# Side-chain replacements in a minibinder against an IstB ATP-binding domain

The target was an IstB ATP binding domain-containing protein from the Terrabacteria group.

Target sequence: MTTKNTSTASPTEPQSPAAVSVDQQLRGHLATLKLDAAAQALPGVLQTATDEAWTMTQALEHLLAIEVDATDARRLAGRLRFACLPTTATLDSFDYDAAPGVDAALVRELGTCAYLESATNVLLVGPPGTGKTHLAVGLAHAAAHAGYRTYVTTAADLAARCHKAAIEGRWATTMRFFAGPTLLVIDELGYLPLPAEAASPCFRLWRNGI

Starting binder sequence: MIKTFKGKGKVIGIILDSEKPNLELIDFLIKEFEKQYDELDDDDDEDIKESILSIIEVLKEIKKNN

Structure prediction before any mutation:
């Protein structure tokens, strides 16, 4: 009976070309699934796992952690692009000596992003050029790093988009765009000093179209 | 100066106030968002409704301070 004698004849993968083919297939599967960081790291991870006698679980955890980190980096990059941050300002780079009226303890508290979870709005008041934009951008940067969708705009841009929505009949789409972020930063509220009678075309056209 | 105030929705505003905000533009935006909120029916996304109210409250706080 050949079945009783199959102890060594069972299909096994020797250390021959078949083992190399499995490694190539695994890399191919990772690439097909768009797990490119893992696919690129696979040869090095397999070598280290052998050299350090990792368990199979340790090797899988390490490989997938590489892909998770790459995925998190891509998602962060997407949030930063969408946020339209006008500068590279961060909270860590803020010069409190140049802005003595700023409550540093409050800024650190806001930097934790806890205010986003408690539906707390923030108003920055002060003369132009005294650090308001730095703080606002720094807070938006911190929110994006913490995983919150963030968008920075101006009152003029907001008004221009409302005007376009009125012309094109796309109010629902425009409202979803501004309502989609968790954090919306609105800057430059007073930078368009037009007389009230010569208010922006957006305001006049909208009034006439409603 | 940094002020905080409670909102009603998921959209959280950080607003940079100026010495001379364009109050006519702010009033236009408030009225427009209020009109659009009132025109949403019961089938519309509740998150969108709450977010519009948050934007309105942010704009009203700017007006209140000026």
């Amino acid at each position: 009976m050949t079945t009783k004698n199959t102890s060594t004849a069972s299909p096994t993968e020797p250390q021959s070309p078949a083992a190399v083919s499995v490694d190539q297939q695994l890399r191919g599967h990772l690439a097909t699934l768009k797990l490119d960081a893992a696919a690129q790291a696979l040869p090095g991870v397999l070598q280290t796992a052998t050299d350090e006698a990792w368990t199979m679980t340790q090797a899988l955890e390490h490989l997938l952690a590489i892909e998770v980190d790459a995925t998190d980096a891509r998602r962060l990059a997407g949030r930063l692009r969408f946020a339209c941050l006008p500068t590279t300002a961060t909270l860590d780079s803020f010069d409190y000596d140049a802005a003595p009226g700023v409550d540093a303890a409050l800024v650190r508290e806001l930097g934790t992003c806890a205010y986003l979870e408690s539906a707390t709005n923030v108003l920055l008041v002060g003369p132009p050029g005294t650090g308001k934009t730095h703080l606002a951008v720094g807070l938006a940067h911190a929110a994006a790093h913490a995983g919150y969708r963030t968008y920075v705009t101006t009152a003029a841009d907001l008004a221009a988009r409302c005007h376009k929505a009125a012309i094109e009949g796309r109010w629902a789409t425009t409202m979803r765009f501004f309502a989609g972020p968790t954090l919306l930063v609105i800057d430059e509220l007073g930078y368009l000093p037009l007389p009230a009678e010569a208010a922006s075309p957006c305001f006049r056209l909208w009034r006439n179209g409603i | 100066m940094i002020k905080t105030f409670k909102g009603k929705g998921k959209v959280i505003g950080i607003i940079l106030d100026s010495e001379k905000p364009n109050l006519e533009l702010i009033d236009f935006l408030i009225k427009e968002f209020e009109k659009q909120y009132d025109e949403l029916d019961d089938d519309d996304d509740e998150d969108i409704k709450e977010s519009i109210l948050s934007i309105i409250e942010v704009l009203k706080e700017i007006k209140k301070n000026n």

All structures and outcomes described here were computational predictions, and none was measured in a laboratory.

## The outer parts of the interface

The first trial examined G7I+I48S, which diminished predicted binding. Binder Gly7 had made a backbone hydrogen bond with target Ala119, and Ile48, in the second helix, had rested against target Arg176. The variant could not be placed reliably, so a strained loop and lost helix packing both remained possible causes.

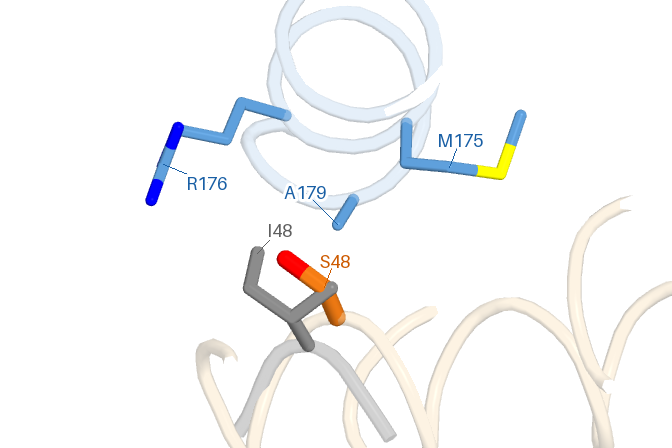
I48S beside target Met175, Arg176 and Ala179, with the old side chain in gray, the new one in orange and target residues in blue. These views use one predicted model apiece and draw its polar contacts as dashes; only those that persist from model to model count as bonds in the text.

For N22M+I62L, the computed verdict was a loss. The binder's loop residue Asn22 had bonded to the backbone of target Leu189, while Ile62 had lain against target Leu123 and Leu189. No dependable pose emerged to show what the new side chains did.

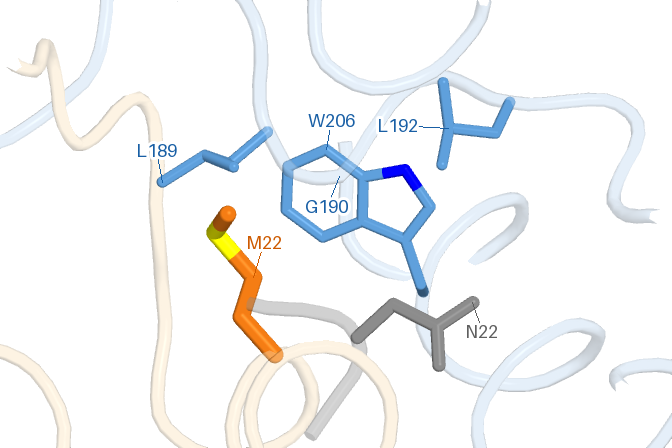
N22M near target Leu189, Gly190, Leu192 and Trp206.

Against the running best, M1L+E19N was predicted to be weaker. Binder Met1 had paired with the backbone of target Val125, and Glu19 had only grazed target Pro127. The binding mode again became uncertain, which these modest contacts did not explain.

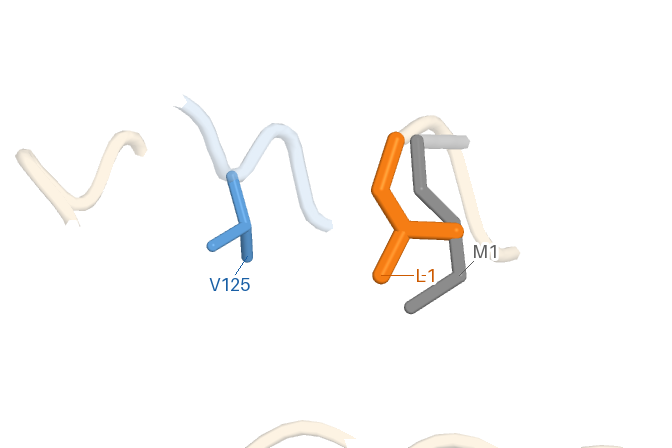
M1L next to target Val125.

With K6L+E24I in place, the modelled binder underperformed the running best, still the starting design. Lys6, on the first strand, had skirted target Ser118 to Asn121, and Glu24, on the first helix, had leaned on target Phe203. Both replacements traded charge for hydrophobic surface, but the resulting pose was too uncertain to interpret.

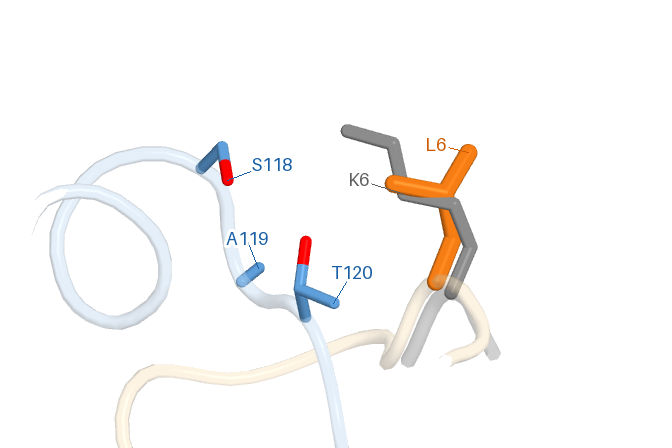
K6L alongside target Ser118, Ala119 and Thr120.

## The strands and their neighbouring helices

In silico, G13I+F28Y raised the expected affinity, and both replacements were carried forward. Gly13, on the binder's second strand, had offered only backbone bonds to target Asn121 and Val122. Ile13 instead paired with target Leu184 and Ile186 and entered the hydrophobic pocket formed by Tyr115, Val122, Leu124, Leu139, Leu183 and Val185. Binder Ile14 had previously filled that pocket, so the strand had apparently slipped its register, or alignment with the target, by one residue. The ring at binder position 28 also moved from target Phe203 to Ala159, and neither replacement could be credited alone.

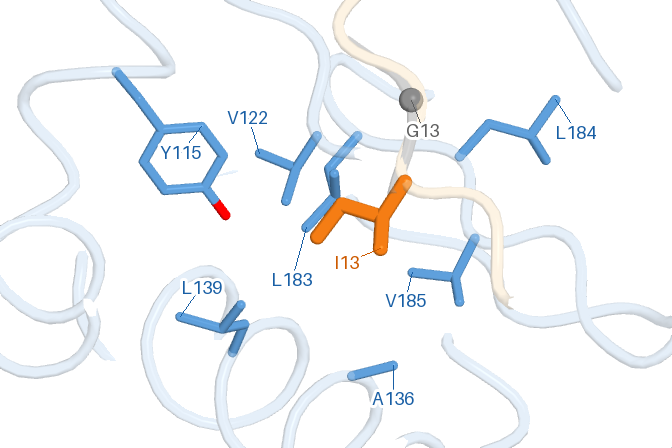
G13I among target Tyr115, Val122, Leu139, Leu183 and Val185.

Predicted binding strength for F33Y seemed lower than for the running best. Phe33, in the first helix, had nestled against target Leu158, Cys162 and Met175, whereas tyrosine merely brushed Leu158 and Cys162. This nonpolar patch probably accommodated a hydroxyl group poorly.

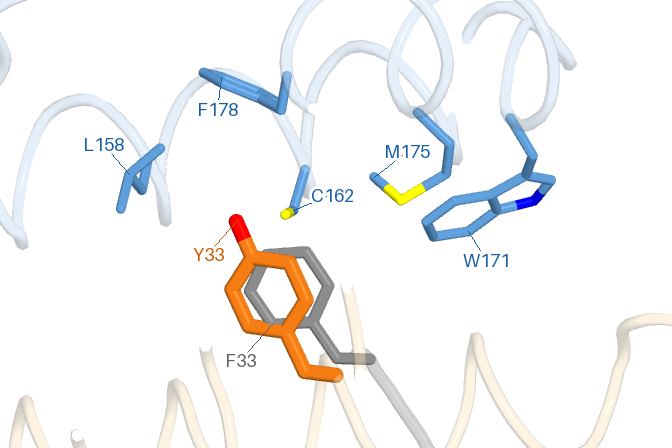
F33Y facing target Leu158, Cys162, Met175 and Phe178.

The next trial examined S51V, which left predicted binding essentially unaffected and was not retained. Serine and valine at this second-helix position both sat against target Ala179, suggesting that the site had little use for extra hydrophobicity.

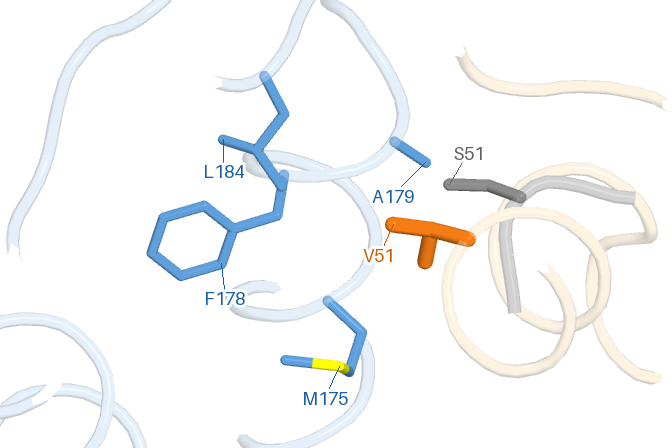
S51V near target Phe178, Ala179 and Leu184.

The computed verdict on K3R+V58M was a loss. Binder Arg3 preserved the lysine's backbone bond and packing with target Leu123, and Met58 reached Leu123 in addition to Asn121. Elsewhere, binder Lys10 lost its hydrogen bonds to the backbone of target Phe178 and Pro181, which may have outweighed the added packing.

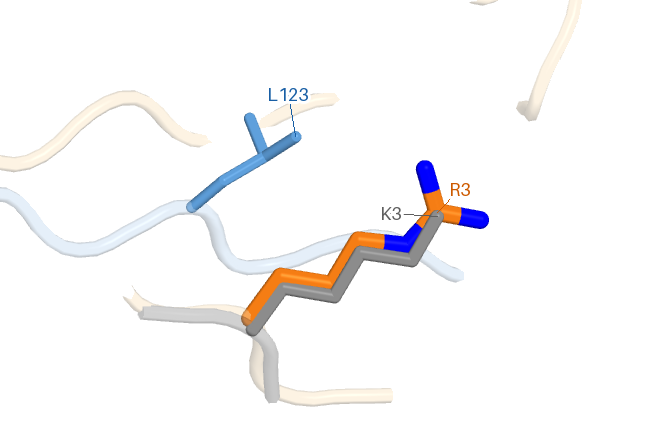
K3R beside target Leu123.

Compared with the running best, I14K was predicted to be far weaker. In the shifted register, binder Ile14 had paired with target Val122 and Leu124 while covering Leu123 and Leu189. Lysine kept the Val122 bond and touched Ile186 but gave up the rest. Placing a charge among these aliphatic side chains was the likely cost.

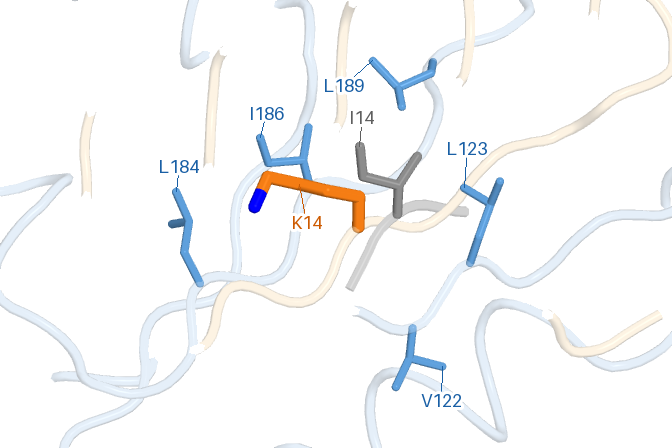
I14K among target Val122, Leu123, Ile186 and Leu189.

With Q36G in place, the binder outperformed the running best in the prediction, and the glycine was kept. Gln36, in the first helix, had pressed against target Trp171, whereas Gly36 scarcely reached Trp171 or Met175. Binder Asn22 meanwhile gained contact with target Gly190 and Tyr191, so removing the side chain may have let the binder settle differently.

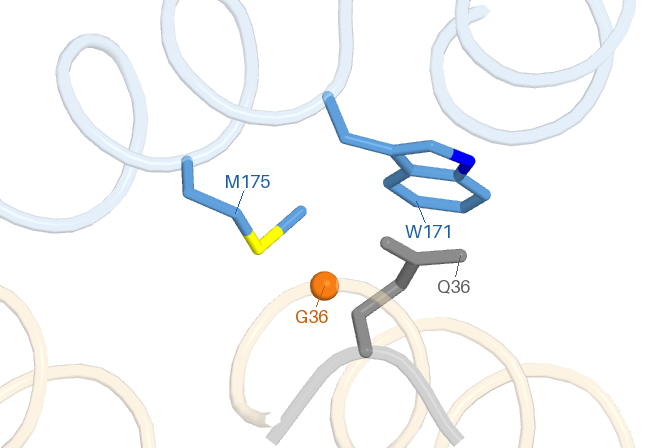
Q36G opposite target Trp171 and Met175.

In silico, M1F+G36L lowered the expected affinity sharply. Both residues added packing, Phe1 with target Val125 and Leu36 with target Trp171 and Met175. However, binder Leu16 and Asn22 lost contacts with target Leu189, and Glu24 lost a salt bridge to target Arg207. Local bulk apparently came at the expense of distant contacts, although neither replacement was isolated.

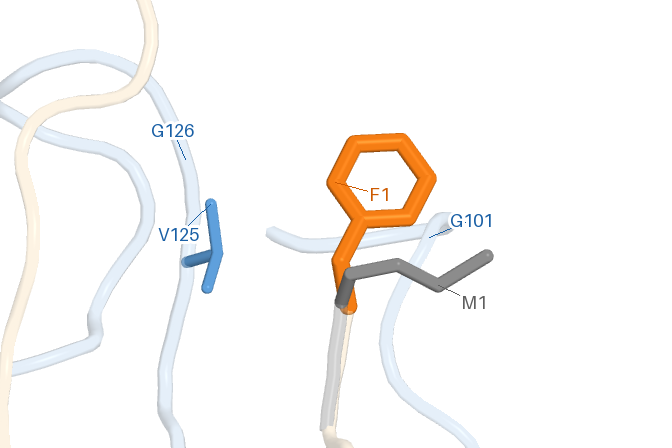
M1F near target Gly101, Val125 and Gly126.

## The second strand and the residues around it

Modelled binding for I12P+Y28F seemed weaker than for the running best. Binder Ile12 had hydrogen-bonded through its backbone to target Asn121 and Val122. Pro12 lay against target Leu116 and Ala119 instead, and Ile13 inherited those bonds, as in the original register. Phe28 kept target Ala159 and exchanged Trp206 for Phe203, while binder Lys10 lost its hydrogen bonds to the target backbone.

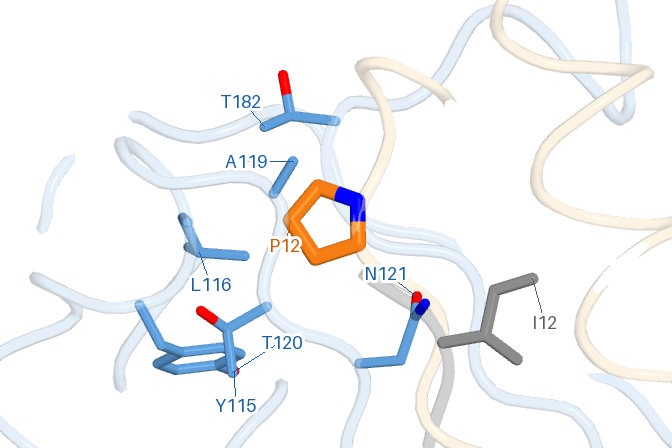
I12P near target Tyr115, Leu116, Ala119 and Asn121, with the old binder laid onto the new pose.

I12P was then examined alone, and it too diminished predicted binding. The proline made only glancing contact with target Asn121, Thr182 and Leu184, and the backbone bonds of Ile12 disappeared. Proline lacks an amide hydrogen and pairs poorly within a sheet, which plausibly contributed to both results.

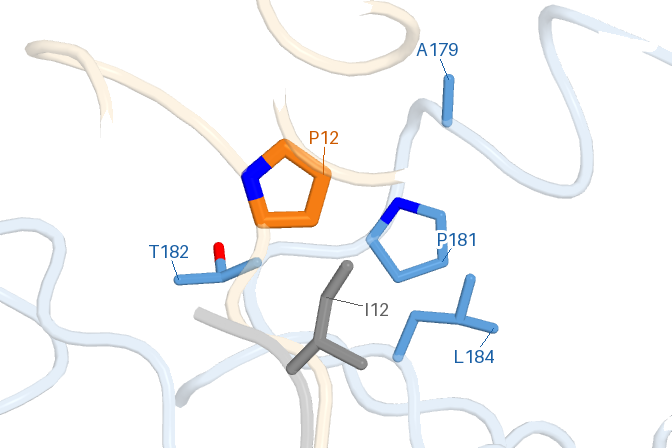
I12P near target Pro181, Thr182 and Leu184, with the old binder superimposed on the new pose.

For I12R+F33Y, the computed verdict was a loss. Binder Arg12 adopted the original register, pairing with target Thr182 and Leu184, contacting Leu116 and Ala119, and bonding to the backbone of Ser118. Tyr33 kept target Phe178 and gained Cys162 but left Leu158 and Met175. Because F33Y had already been unfavorable alone, the loss could not be assigned to arginine.

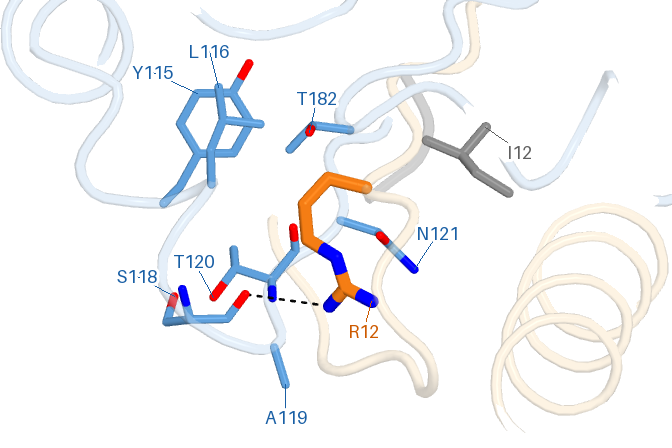
I12R beside target Leu116, Ser118, Ala119 and Thr182, with the old binder laid onto the new pose.

Against the running best, I12A+P21A was predicted to be stronger, and both replacements were carried forward. Binder Ala12 paired with target Thr182 and Leu184 and tucked against Tyr115, Leu116 and Ala119, while Ile13 took over the bonds to target Asn121 and Val122. The original register had thus returned, perhaps because a methyl group fitted easily there and left the backbone free to pair. Ala21, like the proline before it, hardly met the target loop around Leu189, but an effect through flexibility could not be excluded.

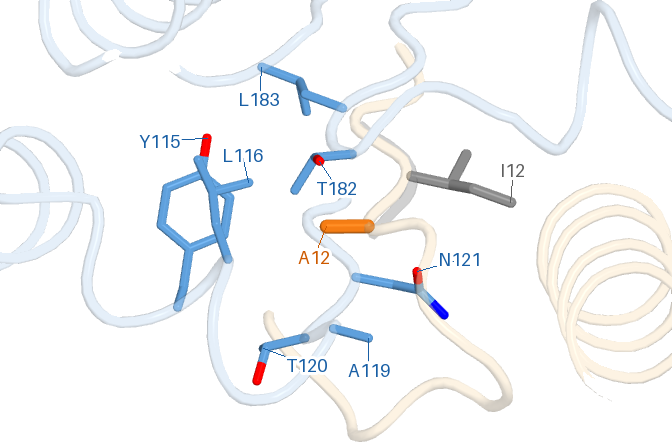
I12A beside target Tyr115, Leu116, Ala119 and Thr182.

With I15F in place, the modelled binder roughly matched the running best, and Ile15 was retained. Phenylalanine preserved the backbone bonds to target Val122 and Leu124 and the contact with Ile186, but exchanged Leu123 and Leu189 for Glu188. A new backbone bond from binder Leu16 to target Glu188 may have offset both the lost contacts and the approach of binder Asp17 to that like-charged residue.

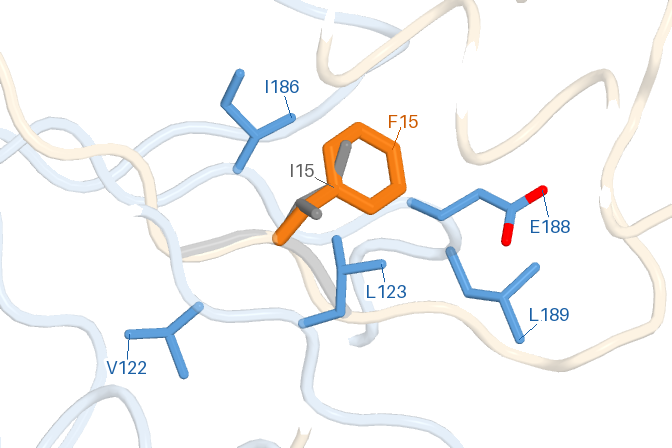
I15F among target Leu123, Ile186, Glu188 and Leu189.

In silico, A12I+Y28F reduced the expected affinity. Binder Ile12 left the alanine's site by target Tyr115, Leu116 and Ala119 and bonded to Asn121 and Val122, shifting the register once more. Either ring at position 28 contacted target Ala159, making the strand the likelier, though unproven, cause.

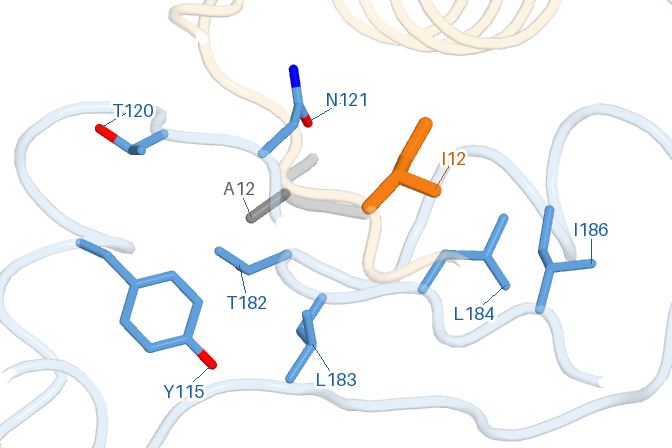
A12I near target Tyr115, Asn121, Leu184 and Ile186.

Predicted binding strength for V11L+L59F seemed higher than for the running best, and the pair was kept. Val11, just before the second strand, had only skimmed the target, whereas Leu11 settled on target Leu183 and Leu184. In the second helix, Leu59 had made no lasting contact, but Phe59 reached target Leu158 and Ile186. Either larger side chain, or both, may have filled vacant hydrophobic space.

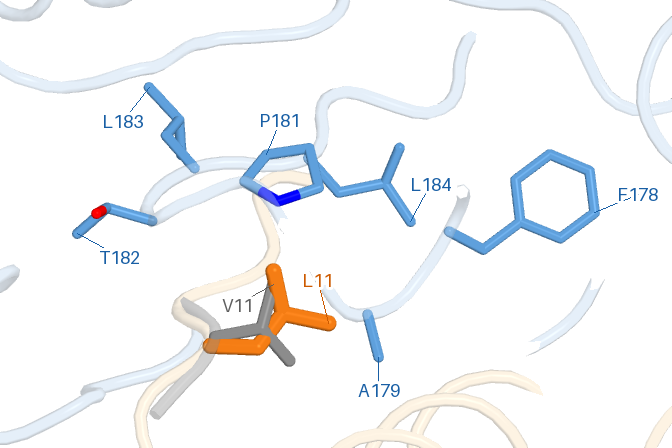
V11L near target Phe178, Ala179, Leu183 and Leu184.

## The interface as a whole

The best design carried V11L+A12 in its loop-to-strand junction and differed from the start by V11L+I12A+G13I+P21A+F28Y+Q36G+L59F. It was predicted to bind far better than the starting design, with a confidently modelled interface.

Final binder sequence: MIKTFKGKGKLAIIILDSEKANLELIDYLIKEFEKGYDELDDDDDEDIKESILSIIEVFKEIKKNN

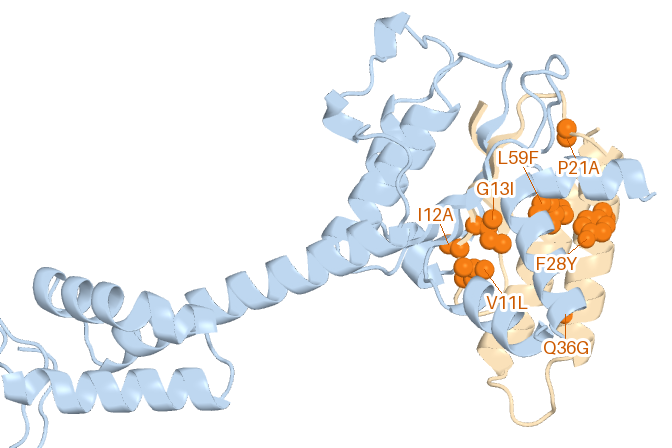
The whole final complex, with the target in pale blue, the binder in pale orange and side chains that differ from the start as orange spheres.

The predictions favored a binder that paired its backbone with the target's strands. Binder positions 1, 3 and 5 ran along target Asn121 to Val125, and positions 12 to 17 bridged that segment and Thr182 to Ile186. The preferred second strand had a small alanine at 12 followed by aliphatic residues at 13 to 16, with Ile14 in the pocket around target Val122, Leu139 and Val185, and Ile15 against Leu123 and Leu189.

Around this core, the predictions favored phenylalanine at binder position 33 against target Leu158 and Met175, and glycine at 36 near target Trp171. Large hydrophobic residues at 11 and 59, alanine at 21 and tyrosine at 28 were also favored, although, like Ala12 and Ile13, only as members of pairs. The changes to avoid were lysine at 14, proline at 12, a hydroxyl on the ring at 33, and added bulk at 1 and 36 together.